Side-chain replacements in a minibinder against a Chloroflexota oxidoreductase domain

A site that combines a β-strand with nonpolar and charged side chains poses a mixed chemical problem: a binder must satisfy backbone hydrogen bonds and cover hydrophobic surface without stranding polar groups away from water. Such a site was examined on the pyruvate/ketoisovalerate oxidoreductase catalytic domain-containing protein from Chloroflexota. All complex structures and binding outcomes were computed, not measured.

Target sequence: MREATNFLLAGVGGQGTILASDVLVNVGLAAGYQAKQAEVHGMSQRGGSVTSFVRWGRVVYSPLVGGGEVDVLLAFEKAEALRNLNQLRLGALALINLAAIEPVTVTSGGQSYPTDDTLRSKVAEVTRNVIYVDGEAKASELGNIRTANVVLLGALSALMEREGLTGAELSADAWLAVITERVPPKFVELNRQAFEVGWEAVTGTG

Starting 74-residue minibinder: GTYTIEIRPPGQPPVLSEELPEELSDDLNFEDQMAALRYADRLVQRLSRATGETEWRVTIRDADGNPVLFIRIR

Structure prediction before any mutation:
């Protein structure tokens, strides 16, 4: 069991960031970690940004970490990934959704939206442990784009297991148990499939 | 900058009722919002150990009284 794992979840409203952070906390608790969470609003000048800090560990006194101490980034949106890169330790794990949700300041001509090449170049300055996933495309293939957040959780679960950030007690089944308790009963099977699609995107079996 | 921190446990009456620790009775100075948030988190952990409560809601306000951070701790 690791001493602590520090997560940053970054996105915009409507992407399911809050559900994802709730799942992540409860996966840690179910695995026998202490877990702390701070859902923070107001940290960004960009309207609609949602930032969550999650920490799992044997002993956890604070959900927050200093700059450069985040072990795992889950970014639901590309510009939010860039905005938060300075929070990551060098060599951190990063799972970045390819969704592009341009803020009003970009559409009104105040700022440019980053290209994929710029994103990849900037991320590479911080870490090589990055996976890019188009969660919306994969969720749409399953028939419901609103499961994109669960696709990303499946990918995150597989990435963390691959990189040795979880102990043996943190199986895909543990993640699925937490997720299925938090989605409407009629969507349980769809979200199970979404999780598996995300997981396979990392392992290469899909 | 100057901040105030309001901490509310679950199961308390609506927003009109709040018990603040004595160390939160005055304006507090922090380098930035993140420092204020970390202080609030440490304080919540102390309160949790003393009371047995595990969930908290925190509002951090700036010098003008505007909420700048809203936090759910558990």
């Amino acid at each position: 069991m690791r001493e602590a794992t520090n997560f940053l979840l970054a996105g915009v409203g409507g992407q399911g960031t809050i559900l994802a952070s709730d799942v992540l906390v409860n996966v840690g608790l179910a695995a026998g970690y202490q877990a702390k969470q701070a859902e923070v609003h107001g940290m960004s000048q960009r309207g609609g940004s949602v930032t969550s800090f999650v920490r799992w560990g044997r002993v956890v006194y604070s959900p927050l970490v200093g700059g450069g101490e985040v072990d795992v980034l889950l970014a639901f949106e590309k510009a939010e990934a860039l905005r938060n890169l300075n929070q990551l330790r060098l060599g951190a794990l990063a799972l970045i959704n390819l969704a592009a949700i341009e803020p009003v300041t970009v559409t009104s001509g105040g700022q440019s939206y980053p290209t994929d090449d710029t994103l990849r170049s900037k991320v590479a300055e911080v870490t090589r442990n990055v996976i890019y996933v188009d969660g919306e495309a994969k969720a749409s293939e399953l028939g419901n784009i609103r499961t994109a957040n669960v696709v990303l959780l499946g990918a995150l679960s597989a990435l963390m297991e691959r990189e040795g950030l979880t102990g043996a007690e943190l199986s895909a089944d543990a993640w699925l148990a937490v997720i299925t308790e938090r989605v409407p009963p009629k969507f349980v099977e769809l979200n199970r499939q979404a999780f598996e699609v995300g997981w396979e995107a990392v392992t290469g079996t899909g | 900058g100057t901040y105030t921190i309001e901490i509310r446990p679950p199961g308390q009456p609506p927003v009109l009722s709040e018990e603040l620790p004595e160390e939160l009775s005055d304006d507090l100075n922090f380098e930035d919002q993140m420092a204020a948030l970390r202080y609030a988190d440490r304080l919540v952990q102390r309160l949790s150990r003393a009371t047995g409560e595990t969930e908290w809601r925190v509002t951090i306000r700036d010098a003008d009284g505007n909420p700048v951070l809203f936090i759910r701790i558990r």

In the starting model, the binder's first helix placed Met34, Leu37 and Gln45 against target Met43, Leu64 and Tyr61, respectively, while its Asp41 hydrogen-bonded to target Ser62. Its fourth strand paired with the target backbone, binder Phe70 with His41 and binder Arg74 with Gln37. Each design carried replacements in the binder and was compared with the best design so far, termed the parent.

(1) Once Arg74→Met was made, the binder was predicted to grip the target about as tightly as the parent. Arginine had supplemented its backbone pairing with another hydrogen bond to target Gln37. The variant could not be placed reliably, so the fate of the pairing was unknown, and the parent was kept.

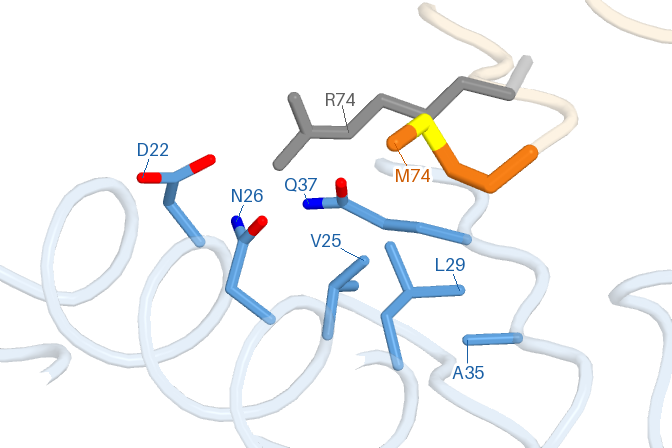
Arg74→Met near target Asp22 and Gln37, with the old side chain in gray, the new in orange and target residues in blue. Here and below, any dashes link polar atoms that lie close in one sampled model; the text counts only contacts that most of the models share.

(2) By the model's reckoning, the design with Arg38→Met and Gln45→Leu bound as well as the parent. On the helix, Met38 lay against target Leu64, where arginine had only grazed Val65 and Gly66, but Leu45 largely lost contact with target Tyr61. Binder Val68 gained a backbone hydrogen bond to target Met43. Gains and losses may have cancelled, and neither replacement was retained.

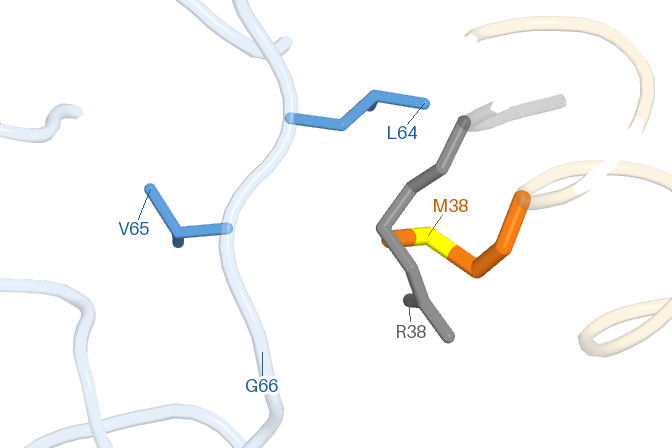
Arg38→Met beside target Leu64, Val65 and Gly66.

(3) With Gln33→Glu in place, the modelled binder appeared to match the parent. This helix residue exchanged glancing contact with target Gly42 and Met43 for equally slight contact with Ser44. The added charge apparently found no partner, and glutamine stayed.

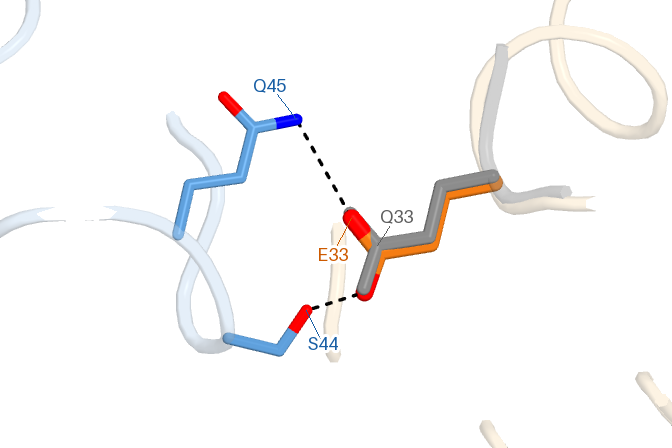
Gln33→Glu near target Ser44 and Gln45, with the old binder laid onto the new pose.

(4) Leu37→His was predicted to weaken binding. Leucine had rested against target Leu64, and the histidine design gave no dependable structure. A polar, flat ring probably suited that aliphatic neighbour poorly. Leucine was kept.

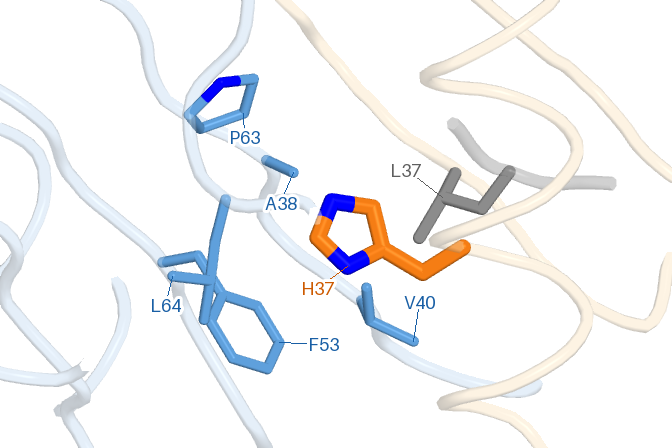
Leu37→His among target Val40, Phe53 and Leu64.

(5) Leu37→Val with Arg74→Gln brought computed binding below that of the parent. No trustworthy arrangement emerged to compare with the former contacts, of Leu37 with target Leu64 and of Arg74 with target Gln37. Valine may have been too short, but the two effects could not be separated, and both replacements were dropped.

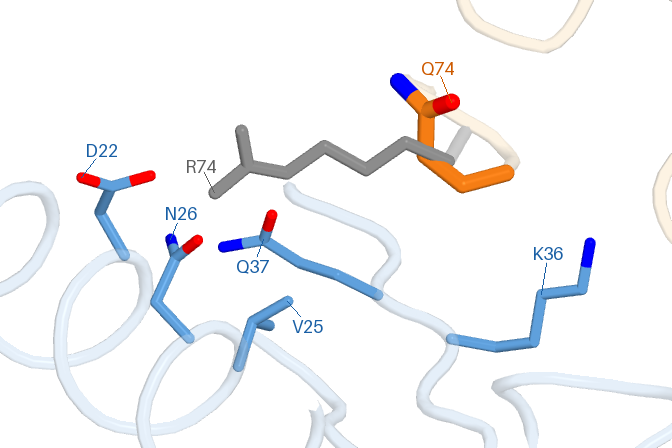
Arg74→Gln near target Asp22 and Gln37, with the variant laid onto the earlier design's pose.

(6) In the Gln45→Met design, the predicted hold on the target was essentially unchanged. Both side chains leaned on target Tyr61, suggesting that a thioether offered this ring little that the similarly sized glutamine did not. The parent stood.

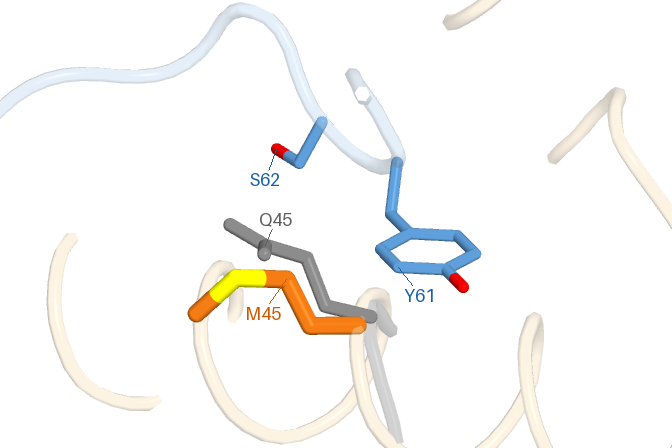
Gln45→Met beside target Tyr61 and Ser62, with the old binder superposed on the new pose.

(7) Once Phe70→Glu was made, the binder was expected to grip more tightly than the parent. The strand's backbone hydrogen bond to target His41 persisted, and binder Arg38 gained one to the backbone of target Val65. The binder may have settled differently, but contacts at position 70 did not explain the gain. This design became the parent.

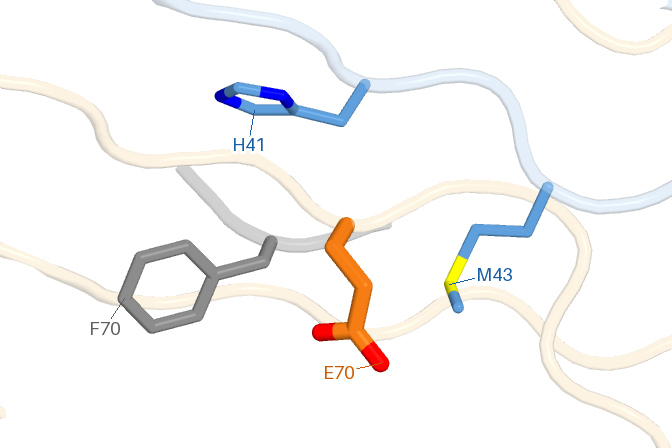
Phe70→Glu beside target His41 and Met43.

(8) The model rated the Arg74→Tyr design as good a binder as the parent. Tyrosine gave up the salt bridge that arginine now made with target Asp22, but preserved pairing and packing with Gln37, touched Glu39 and formed a backbone hydrogen bond to Lys36. Binder Phe30 and Leu37 also met target Arg83 and Phe53, respectively. These additions possibly just offset the lost ion pair, and arginine remained.

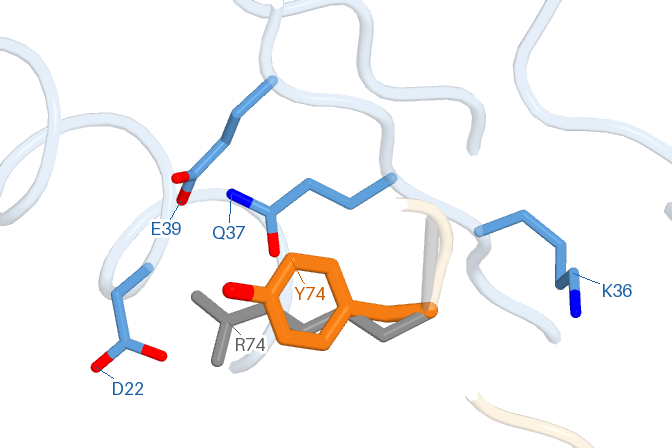
Arg74→Tyr among target Asp22, Lys36, Gln37 and Glu39.

(9) With Ile71→Arg in place, the modelled binder fell far short of the parent. Isoleucine had packed from the strand against target Val40, whereas the variant's position was uncertain. Forcing a long, charged side chain into a nonpolar contact was the likely cost, and isoleucine was retained.

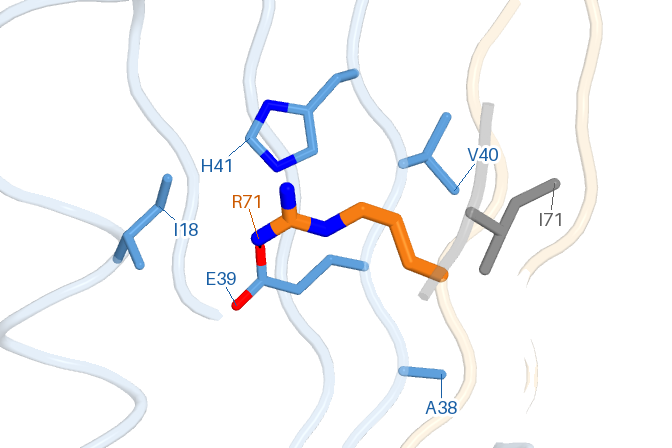
Ile71→Arg near target Ile18, Ala38 and Val40.

(10) Glu70→Pro with Ile73→Phe was predicted to weaken binding severely. Glu70 had paired with target His41, and Ile73 had skimmed target Gln37, Ala38 and Pro63; the new complex was unresolved. Proline lacks an amide hydrogen and plausibly disrupted strand pairing, although it was not tested alone. The pair was discarded.

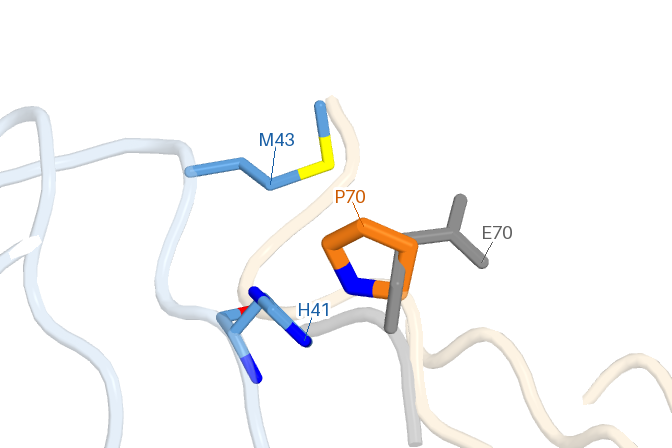
Glu70→Pro near target His41 and Met43, with the variant superposed on the earlier design's pose.

(11) Arg38→Leu with Gln45→Ser lowered computed binding. In the parent, Arg38 had hydrogen-bonded to target Gln87 and the Val65 backbone while covering Gly66, and binder Gln45 had touched target Ser62. Leucine's side chain cannot donate such bonds and serine has less reach, but without a reliable structure or single replacements the cause stayed open. Neither was kept.

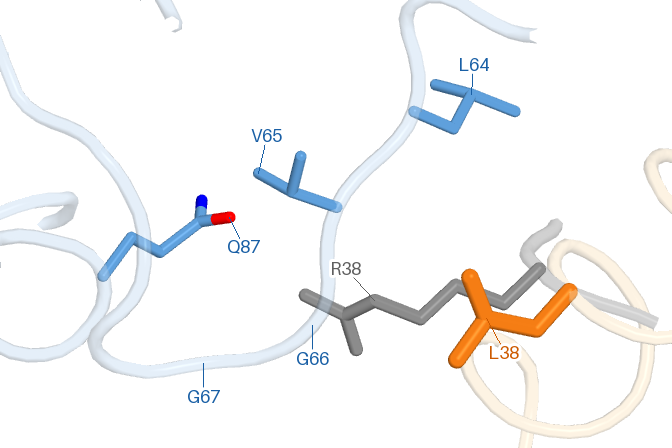
Arg38→Leu near target Val65, Gly66 and Gln87.

(12) In the Leu28→Phe design, the predicted hold on the target was far stronger. This loop leucine had made no steady target contact, and phenylalanine only brushed target Gln45. New packing appeared elsewhere: binder Phe30, Leu37 and Arg72 met target Arg83, Phe53 and Glu39, respectively. The larger ring may therefore have acted indirectly, by adjusting how the binder sat. The replacement was carried forward.

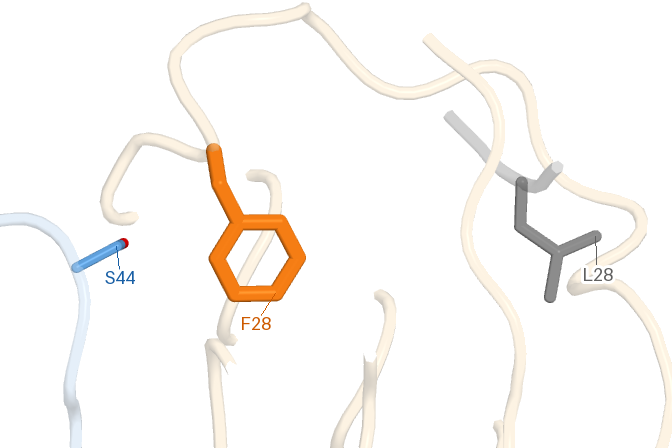
Leu28→Phe near target Ser44, with the old binder laid onto the new pose.

(13) Once Phe30→Asp and Ile73→Phe were made, the binder was predicted to grip more tightly than the parent. On the helix, Asp30 turned packing against target Arg83 into a salt bridge. On the strand, Phe73 kept contact with target Ala38 and extended to Pro63. Either charge pairing or broader nonpolar cover could have helped, and both replacements were adopted. The tolerance of Phe73 here also pointed to proline as the liability in design 10.

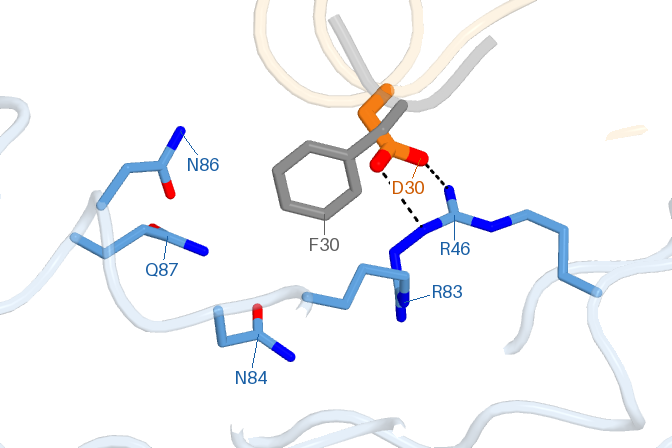
Phe30→Asp near target Arg46, Arg83 and Gln87.

(14) By the model's reckoning, the Arg72→Asn design equalled the parent. Backbone pairing with target Glu39 survived, while a hydrogen bond replaced the salt bridge and packing with that residue. A neutral polar partner thus seemed sufficient, though arginine was kept.

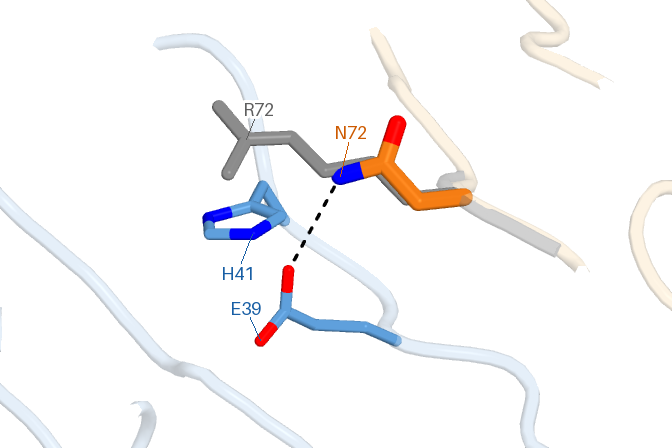
Arg72→Asn beside target Glu39 and His41.

(15) With Glu70→Tyr in place, the modelled binder appeared to match the parent. Side-chain packing moved from target Met43 to His41, and the backbone bond to His41 held. Since an aromatic ring served as well as glutamate here, negative charge alone was an unlikely explanation for design 7. Glutamate stayed.

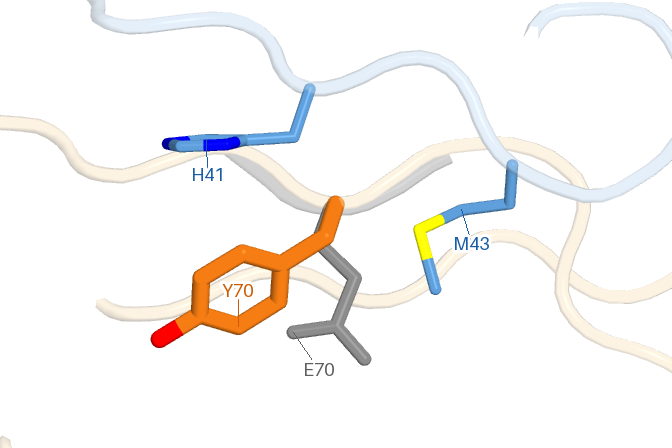
Glu70→Tyr beside target His41 and Met43.

(16) Pro67→Ile was predicted to leave binding about the same. Both loop residues barely reached target Met43, which probably left little to gain. Binder Gln45 acquired a hydrogen bond to the backbone of target Tyr61 without evident benefit, and proline was retained.

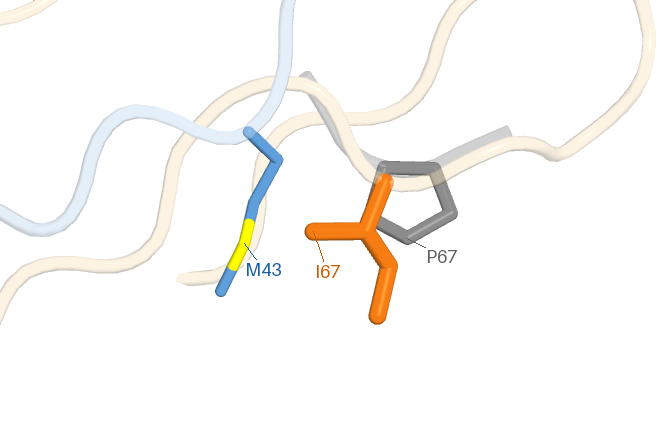
Pro67→Ile near target Met43.

(17) Leu37→Met reduced computed binding relative to the parent. Both side chains contacted target Val40, Phe53 and Leu64, so the contacts alone did not explain the loss. Taken with the histidine and valine designs, the result suggested a preference for leucine's particular length and branching. Leucine remained.

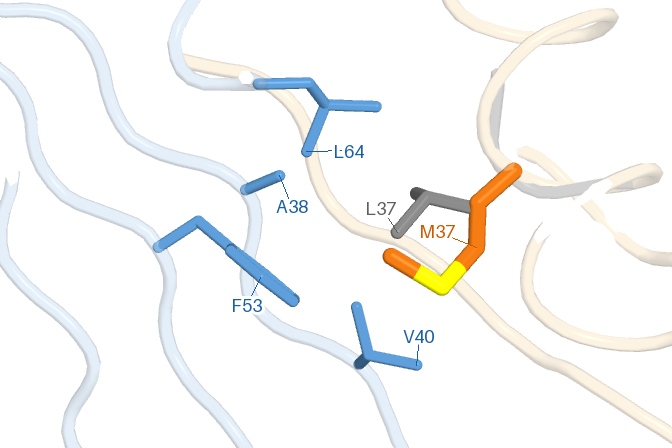
Leu37→Met among target Val40, Phe53 and Leu64.

Design 13 was the best overall, combining Leu28→Phe, Phe30→Asp, Phe70→Glu and Ile73→Phe. Its interface was modelled with confidence, and it was predicted to bind far better than the start.

Final sequence: GTYTIEIRPPGQPPVLSEELPEELSDDFNDEDQMAALRYADRLVQRLSRATGETEWRVTIRDADGNPVLEIRFR

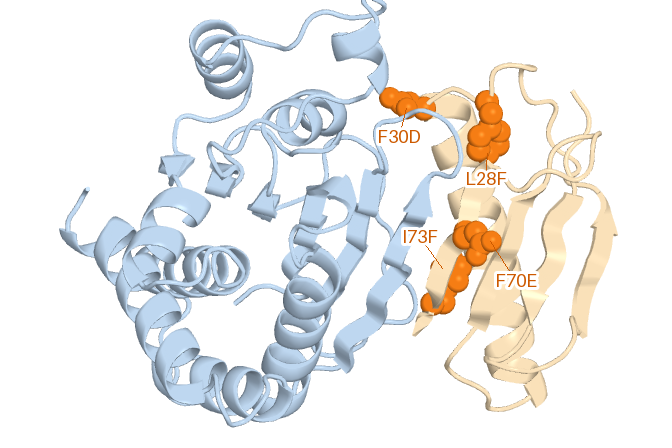
The final complex, with the target in pale blue, the binder in pale orange and side chains differing from the start as orange spheres.

Overall, the predictions favored a binder strand whose residues 68, 70, 72 and 74 paired with the backbone of target Met43, His41, Glu39 and Gln37. The last three positions tolerated different side chains, whereas the nonpolar contacts seemed more selective: Ile71 against target Val40, and Leu37 against target Val40, Phe53 and Leu64. The models also favored phenylalanine at loop position 28 and, as a pair, an acid at 30 facing target Arg83 with an aromatic ring at 73 over target Ala38 and Pro63. Binder Arg38 and Asp41 added hydrogen bonds to target Val65 and Ser62. The predictions argued against arginine at 71, departures from leucine at 37, probably proline at 70, and the combination of Leu38 with Ser45.